The starting design is a 122-residue nanobody that lies across a helix and its flanking loops on a peptidoglycan binding-like domain-containing protein from Streptomyces. The structures and binding effects described here are all computed, not measured.

Target sequence: MPPPPAAKDPRCPTPVPPAPLAPTLRYGDSGAEVEKLQRLLAARGVYSGKFDGKYGTRTENAVSTFQWQNDIEGDDWGVYGPATRRALEG

Starting nanobody: EVQLQASGGGFVQPGGSLRLSCAASGAISSDGLMGWFRQAPGKEREFVSAIKSRRRIIHYYADSVKGRFTISRDNSKNTVYLQMNSLRAEDTATYYCAWIVPVGGDYMEIYWGQGTQVTVSS

Folding the sequences together gives this model.
């Protein structure tokens, strides 16, 4: 599995606007919301990786599997958006 | 065994359209998705679009192509299509048809077809 392309450049991956209450999470994101997601996915039996708060390939695949199993519409494949969040957390 | 044959690539000016086709042969099950990935030179292969037909038809799109690309399927021919409109230079890539099978939890199998080249240049 090749490493991701270098995001070593500090060129503004972080926009300034206030975060929405329930942000969309995707490959490359990190933080407490990703760790919470990983724990929720593990509770559903689709995630077996570390709860490291890093949205890597395993987290992305688990989100994709959840979307496939539950016929989720409206979010990108492998992206934890509003529709997937509603189904997982609602 | 499964073989995927992609076609429809070509040279097009920005703003133009192309329609890709992917014909599958062999034992394709309804347990996965058929779709498209693309790879530009020097970049990693990335997801473009997929269609699921297991219980209901569901269409998936990468953010970068939403509103411009449309995926569809002809089940009688076991063929999927990708209609690409409003093409941009950054859509230039080799496009690969794929059969995507979630096999367990956080693991997926992807069966690749041969690529078809799409070049968007003025």
């Amino acid at each position: 599995m090749p490493p991701p392309p270098a995001a070593k450049d500090p060129r503004c991956p972080t926009p300034v606007p206030p975060a929405p209450l329930a942000p969309t999470l995707r490959y490359g994101d990190s933080g407490a919301e990703v760790e919470k997601l990983q724990r929720l996915l593990a509770a559903r039996g689709v995630y077996s990786g570390k709860f490291d708060g890093k949205y890597g390939t395993r987290t992305e695949n688990a989100v994709s599997t959840f979307q496939w199993q539950n016929d989720i519409e409206g979010d990108d494949w492998g992206v934890y958006g509003p529709a997937t969040r509603r189904a997982l957390e609602g | 065994e499964v073989q995927l044959q992609a076609s429809g690539g070509g040279f097009v000016q920005p703003g133009g359209s192309l329609r890709l086709s992917c014909a599958a042969s062999g034992a394709i099950s309804s347990d996965g998705l058929m779709g498209w990935f693309r790879q530009a030179p020097g970049k990693e292969r990335e997801f473009v679009s997929a269609i699921k037909s297991r219980r209901r038809i569901i269409h998936y799109y990468a953010d970068s192509v939403k509103g411009r690309f449309t995926i569809s399927r002809d089940n009688s021919k076991n063929t999927v299509y990708l209609q690409m409109n409003s093409l941009r230079a950054e859509d230039t890539a080799t496009y690969y048809c794929a059969w995507i099978v979630p096999v367990g939890g956080d693991y997926m199998e992807i069966y690749w077809g041969q690529g078809t080249q799409v070049t968007v240049s003025s």

Numbering is sequential along each chain and follows no antibody scheme. At the centre, binder L33 in CDR1 rests against target W68 and W77, and framework residues F47 and Y60 also cover the latter. On one side, the basic CDR2 residues K52, R55 and R56 face target D71 and E73. On the other, CDR3 residue D106 pairs with target R58 and hydrogen-bonds to target V46, S48 and N61.

G104Y/D106G/M108F is predicted to make the nanobody a looser binder than the starting design, which stays the baseline. Binder G104 has no stable contact to lose, but D106G removes the carboxylate that engages target S48 and R58, and M108F replaces a flexible side chain lying on target N61, S64 and W77. The mutant cannot be placed reliably on the target, so its contacts are unknown, and no single mutation can be blamed.

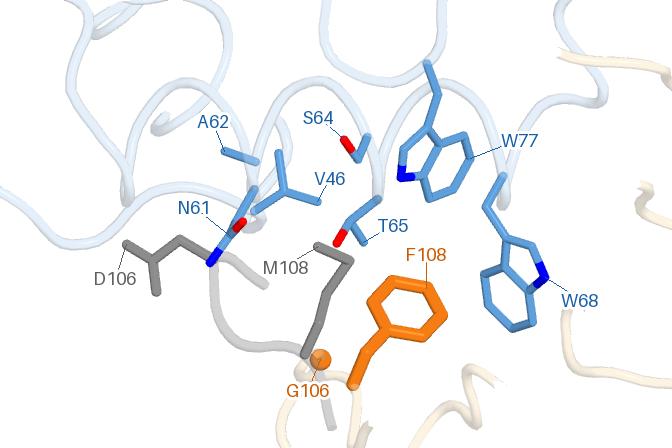
D106G and M108F, with the mutant laid onto the earlier pose, showing old side chains in gray, new ones in orange and target residues, including V46, N61 and W77, in blue. Each close-up shows one of several predicted models, with close polar atoms joined by dashes; the description keeps to bonds found in a majority of the models.

Following R55F, the complex shows essentially unchanged predicted binding, and the baseline stays. The arginine forms a salt bridge with target D71 and a hydrogen bond to the backbone of target Q69, whereas phenylalanine only grazes D71. Those polar contacts may bring little net benefit in this setting, since water competes for them.

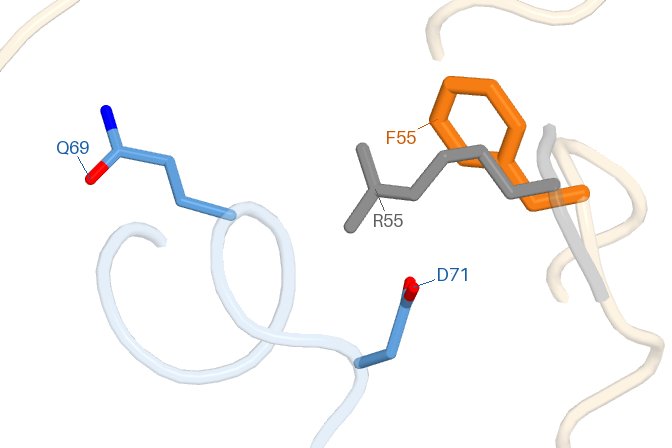
R55F beside target Q69 and D71.

The takeaway for D31E is that computed binding holds steady, so the mutation is not kept. Binder D31 hydrogen-bonds to target W68 through its backbone. The glutamate hardly reaches that residue, while binder M108 picks up contact with target T65. A longer acid seems to offer nothing useful beside an indole ring.

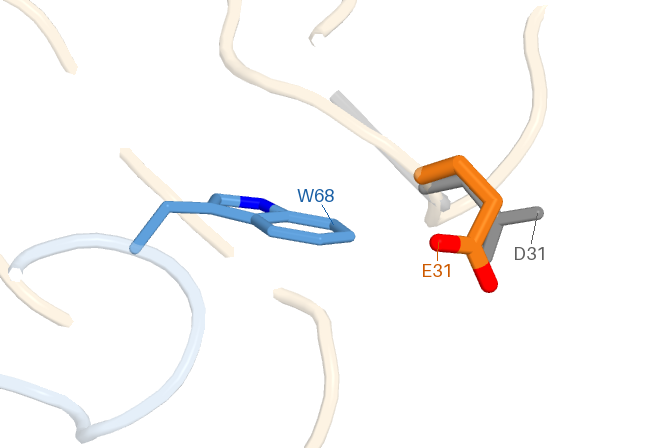
D31E beside target W68.

For the K52G mutant, predicted affinity improves, and it becomes the baseline. The lysine lies against target W68, hydrogen-bonds to its backbone and pairs with target D71, and glycine gives up nearly all of this. However, binder R54 now engages target Q69 and the backbone of binder H59 bonds to target E73, though binder D63 loses its salt bridge to target R26. Removing the long side chain may let CDR2 settle differently.

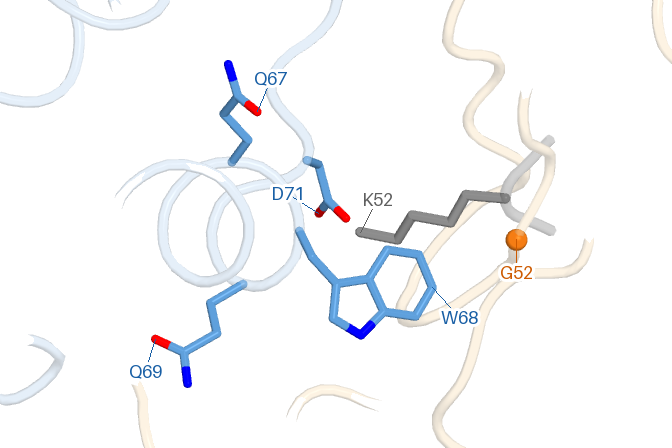
K52G with target Q67, W68, Q69 and D71.

S53T/D106G/M108F is expected to give a looser binder than the baseline and is set aside. Binder T53 skims target W68 as the serine does, and F108 covers the same residues as the methionine. G106 keeps its backbone bonds to target V46 and N61 but loses the aspartate's hold on target Y47, S48, R58 and A62. That loss is a plausible cause, despite new hydrogen bonds from binder G105 and Y107 to target R58, but this mutant does not isolate it.

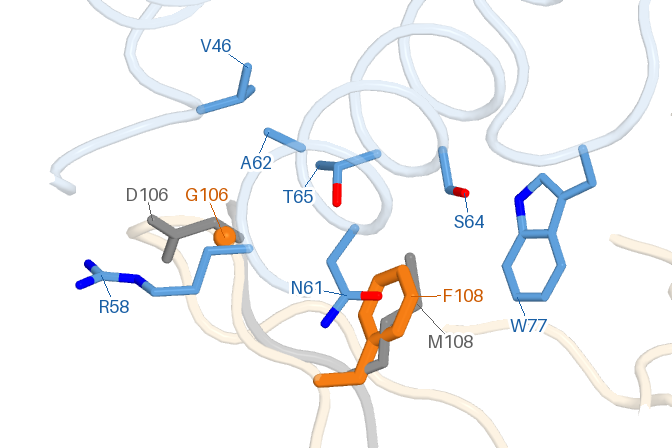
D106G and M108F among target V46, R58, N61, S64 and W77.

Following L33W, the modelled complex shows greatly improved binding, and the tryptophan joins K52G in the baseline. It keeps the leucine's contacts with target W68 and W77 and extends to target S64. Around it, binder F37 and A50 close onto target W77 and binder S53 bonds to target D71, while hydrogen bonds from binder H59, Y60 and K66 are lost. The broad indole probably fills space by the target's tryptophans that leucine leaves open.

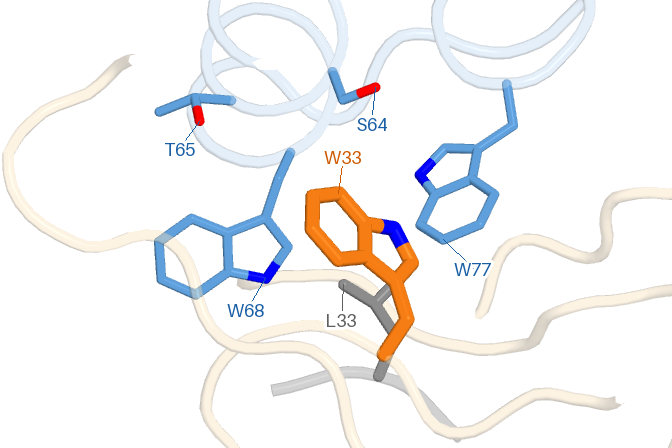
L33W with target S64, T65, W68 and W77.

With D31Y/R54Q, the upshot is that predicted binding improves, and both mutations are carried forward. Binder Y31 lies against target W68, which the aspartate scarcely touches in the baseline. Q54 preserves the arginine's packing on target W68 and Q69 and its backbone bond to target D71, and trades a hydrogen bond to Q69 for a main-chain one with W68. Binder S53 and R56 also gain contact with target D71. Aromatic packing, a better-seated CDR2 or both could account for the gain.

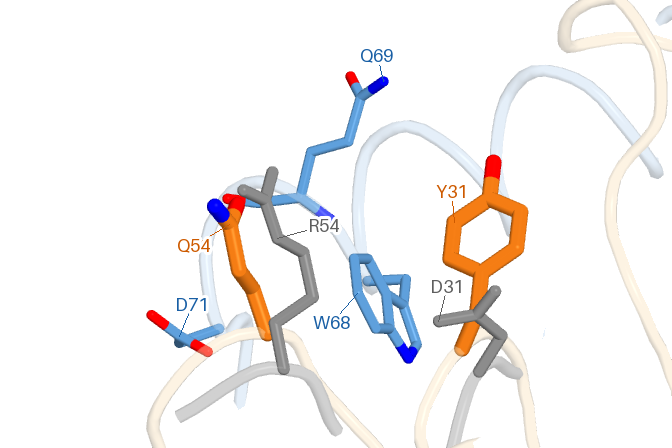
R54Q and D31Y near target W68, Q69 and D71.

For the R55E/G105R/Y107R mutant, computed affinity declines sharply, so the baseline stands. Binder E55 loses the arginine's salt bridge with target D71, as one would expect from like charges, and R107 loses the tyrosine's packing and hydrogen bond with target R58. R105 finds new partners in the backbone of target A42, G45 and Y47, but binder S53 lets go of target D71. Mismatched charge on both flanks is a reasonable explanation, though the individual effects cannot be separated.

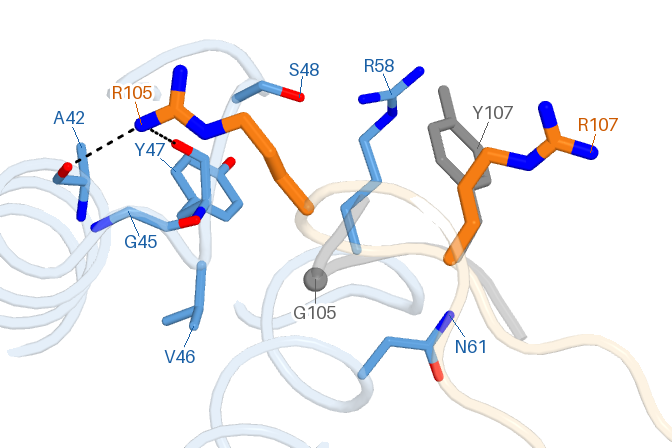
G105R and Y107R with target A42, G45, Y47, R58 and N61.

G32D/R56I/D106E is predicted to make a much looser binder and is dropped. No trustworthy pose emerges, so only the baseline contacts offer clues. Binder G32 bonds through its backbone to target W68, where a side chain might crowd, and R56 supplies a salt bridge to target E73 that isoleucine cannot. Glutamate at 106 keeps the charge but may be too long for the aspartate's hydrogen bonds.

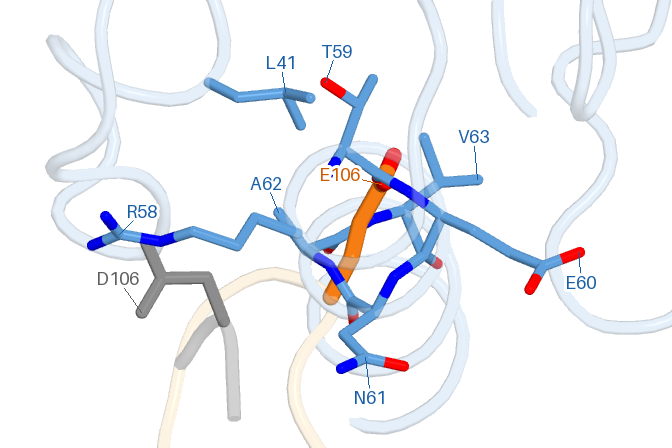
D106E, with the mutant laid onto the earlier pose, near target R58, N61 and A62.

Following M108F alone, the complex shows severely impaired predicted binding, and methionine stays. It rests on target N61, whereas the phenylalanine finds no lasting contact. Farther away, binder G32 and Q54 lose their backbone bonds to target W68. Phenylalanine does pack here in the earlier S53T/D106G/M108F mutant, so the ring can fit in some settings, but in this one it seems to disturb how the other loops sit.

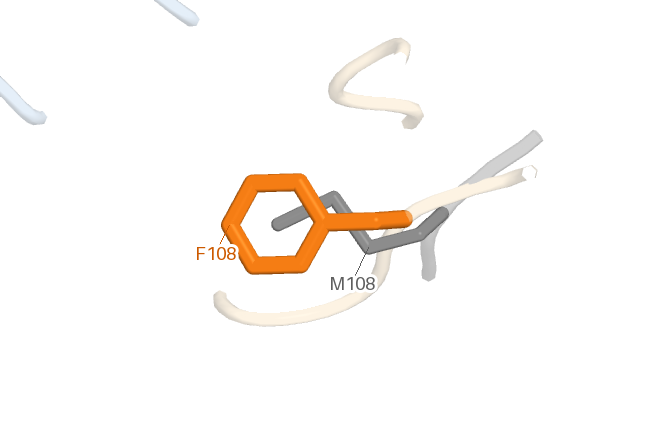
M108F, with the old binder laid onto the new pose and no target residue near enough to draw.

The takeaway for Y31S/R56A/D106W is that computed binding deteriorates badly, and none of it is kept. The mutations remove the ring on target W68, the positive charge facing target E73 and the acid paired with target R58. The modelled placement is too uncertain to read new contacts from, but stripping the centre and both flanks together may simply leave too little to hold the complex.

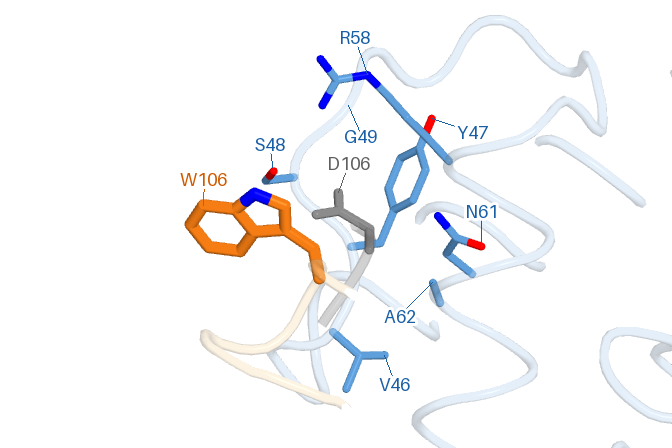
D106W with target V46, Y47, S48, R58 and N61.

For the S53T mutant, predicted affinity falls steeply, so serine remains. Binder S53 sits against target D71 and hydrogen-bonds to it, while threonine does neither and only brushes target W68. Its neighbour Q54 also loses its backbone bonds to target W68 and D71 and its packing on target Q69. The added methyl probably does not suit this conformation of CDR2.

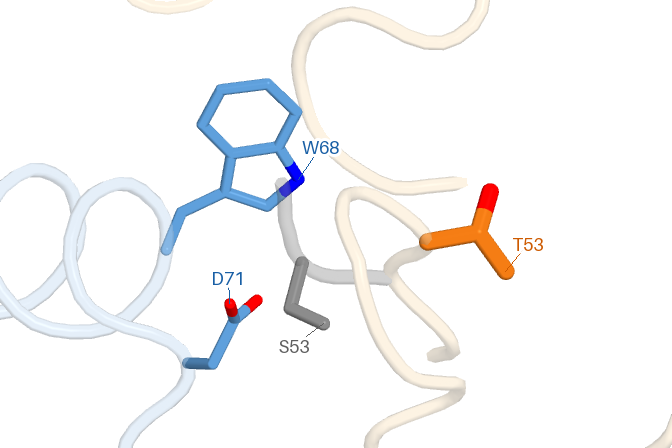
S53T beside target W68 and D71.

Y107W is expected to loosen binding relative to the baseline and is not adopted. The tyrosine lies along target R58 and hydrogen-bonds to it, whereas tryptophan makes only glancing contact with target N61. Being aromatic is apparently not enough here, and the phenol's shape or hydroxyl may be what suits the arginine.

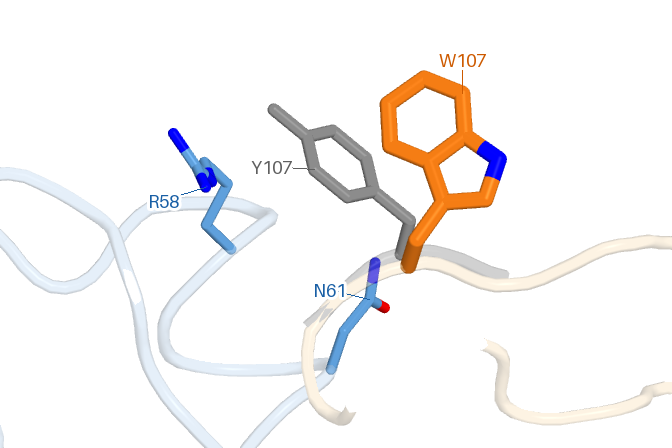
Y107W beside target R58 and N61.

Following Q54R, the modelled complex shows impaired binding, and glutamine stays. The arginine gains a salt bridge to target D71 and a bond to the backbone of target Q69, but lacks the glutamine's main-chain bonds to target W68 and D71. Binder S53 and R56 also lose contact with that aspartate. Because binder Y31 is still present, this reversion suggests that Q54 contributes in its own right, perhaps through the seating of the loop.

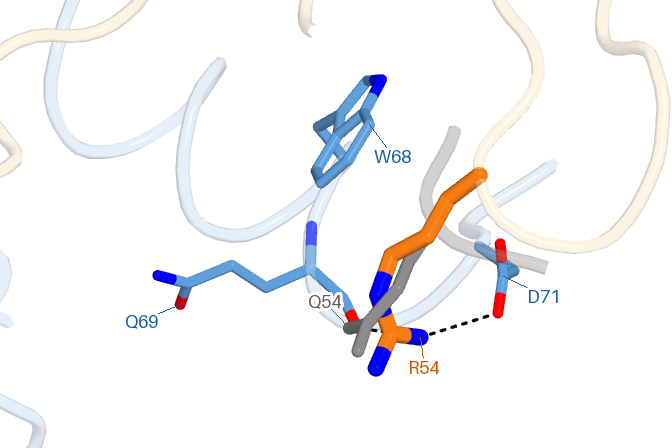
Q54R with target W68, Q69 and D71.

With R55G, the upshot is that predicted binding deteriorates, leaving the baseline as it is. Glycine retains the backbone hydrogen bond to target D71 but loses the arginine's packing and salt bridge there, and binder S53 no longer packs against it either. Since R55F is neutral in the starting design, either side-chain bulk matters as well as charge, or this position matters more now that its surroundings have changed.

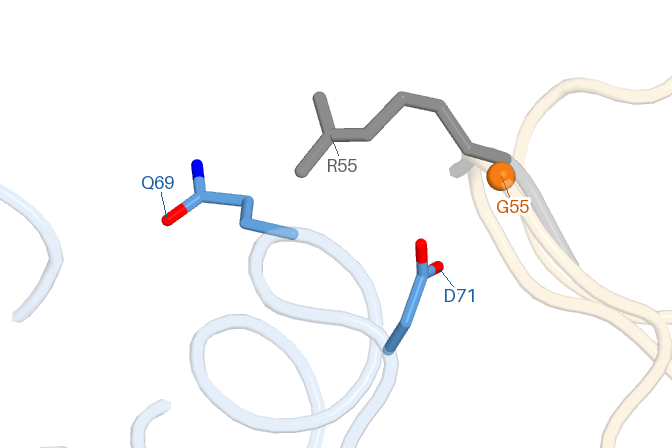
R55G beside target Q69 and D71.

For the W33N mutant, computed affinity drops a long way, and tryptophan is retained. The indole spans target S64, W68 and W77, and with asparagine there is no dependable bound arrangement to inspect. A small polar amide is presumably a poor substitute against so much aromatic surface.

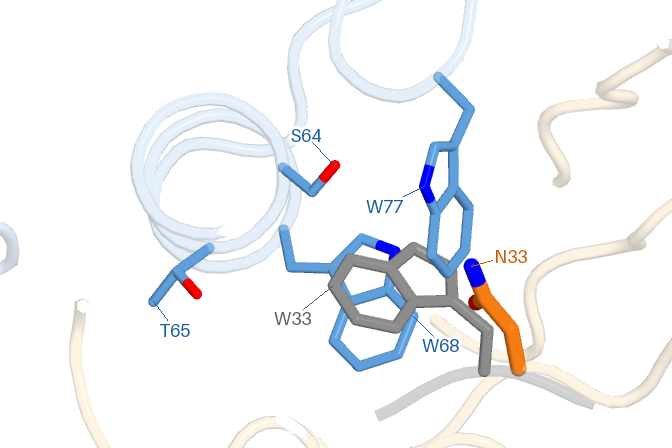
W33N with target S64, T65, W68 and W77.

S53T/Q54R is predicted to give a looser binder than the baseline and is also left behind. Binder T53 again loses the serine's grip on target D71. R54 still lies on target W68 and Q69, but without the glutamine's main-chain bonds, and binder R56 comes away from target D71. The penalty is milder than for S53T alone, so these neighbouring mutations do not simply add, and the contacts do not clearly show why.

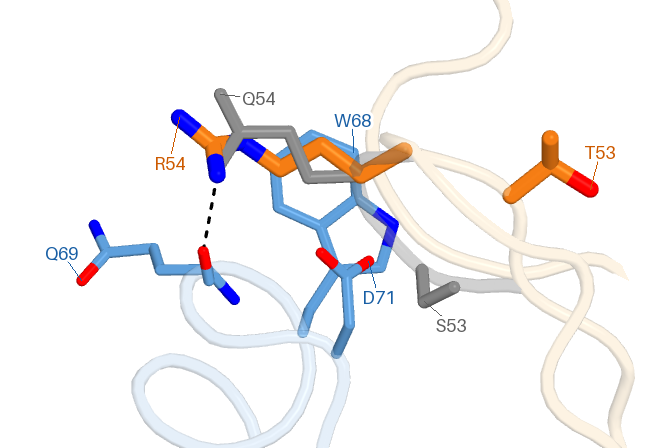
Q54R and S53T near target W68, Q69 and D71.

Following W33L, the complex shows much weaker predicted binding, so the baseline keeps W33. Leucine still touches target W68 and W77 but falls short of target S64. Binder G32, F37 and S53 lose contacts with target W68, W77 and D71 respectively, and gains at binder K66, P102 and M108 do not compensate. Hydrophobicity alone seems insufficient, and the larger ring probably helps position its neighbours.

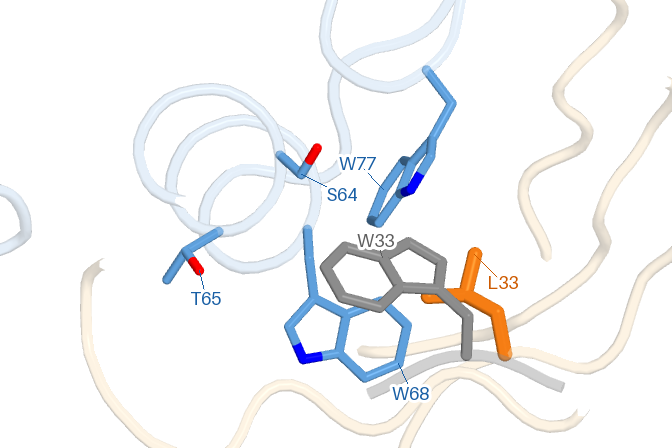
W33L with target S64, T65, W68 and W77.

The takeaway for A50L/G52K/I100V is that predicted binding improves, and this mutant becomes the baseline. Binder L50 and V100 both contact target W77, as their predecessors do, with more bulk at one position and less at the other. The restored K52 lies on target W68 and pairs with target D71, and binder R55 gains a bond to the W68 backbone. Meanwhile binder F37 leaves target W77 and binder S53 leaves target D71. Removing this lysine helps in the starting design, so either its value depends on its surroundings or the other mutations outweigh its cost.

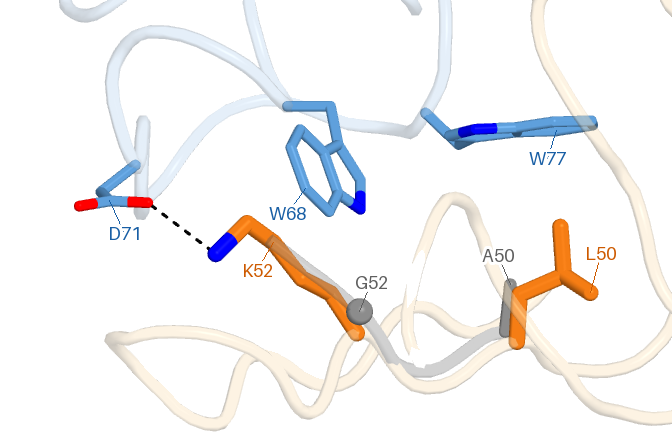
G52K and A50L with target W68, D71 and W77.

That mutant is the best design overall. It differs from the start by D31Y/L33W/A50L/R54Q/I100V, has a confidently modelled interface and is predicted to bind far better.

Final nanobody: EVQLQASGGGFVQPGGSLRLSCAASGAISSYGWMGWFRQAPGKEREFVSLIKSQRRIIHYYADSVKGRFTISRDNSKNTVYLQMNSLRAEDTATYYCAWVVPVGGDYMEIYWGQGTQVTVSS

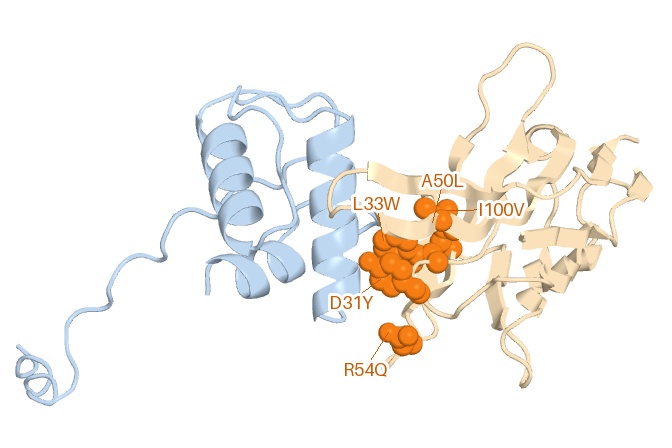
The whole final complex, with the target in pale blue, the binder in pale orange and side chains that differ from the start as orange spheres.

The predictions favor, above all, a binder that covers target W68 and W77 with aromatic and aliphatic side chains. Tryptophan at binder position 33 has the clearest support, with leucine and asparagine both far behind. Binder Y31, F47, L50, Y60 and V100 complete that surface, though none is tested alone.

Facing target D71 and E73, they favor a basic CDR2 with arginines at 55 and 56, but also serine at 53 and glutamine at 54, where loop fit seems to count for more than added charge. Lysine at 52 appears to depend on context. On the opposite flank, they favor binder D106 and Y107 around target R58, and a flexible M108 against target N61.

The single changes to avoid in the binder are a smaller residue at 33, threonine at 53, arginine at 54, glycine at 55, tryptophan at 107 and phenylalanine at 108. Replacing D106 or R56, or setting like charges against target D71 and R58, is also predicted to weaken binding, although that evidence comes only from combined mutations.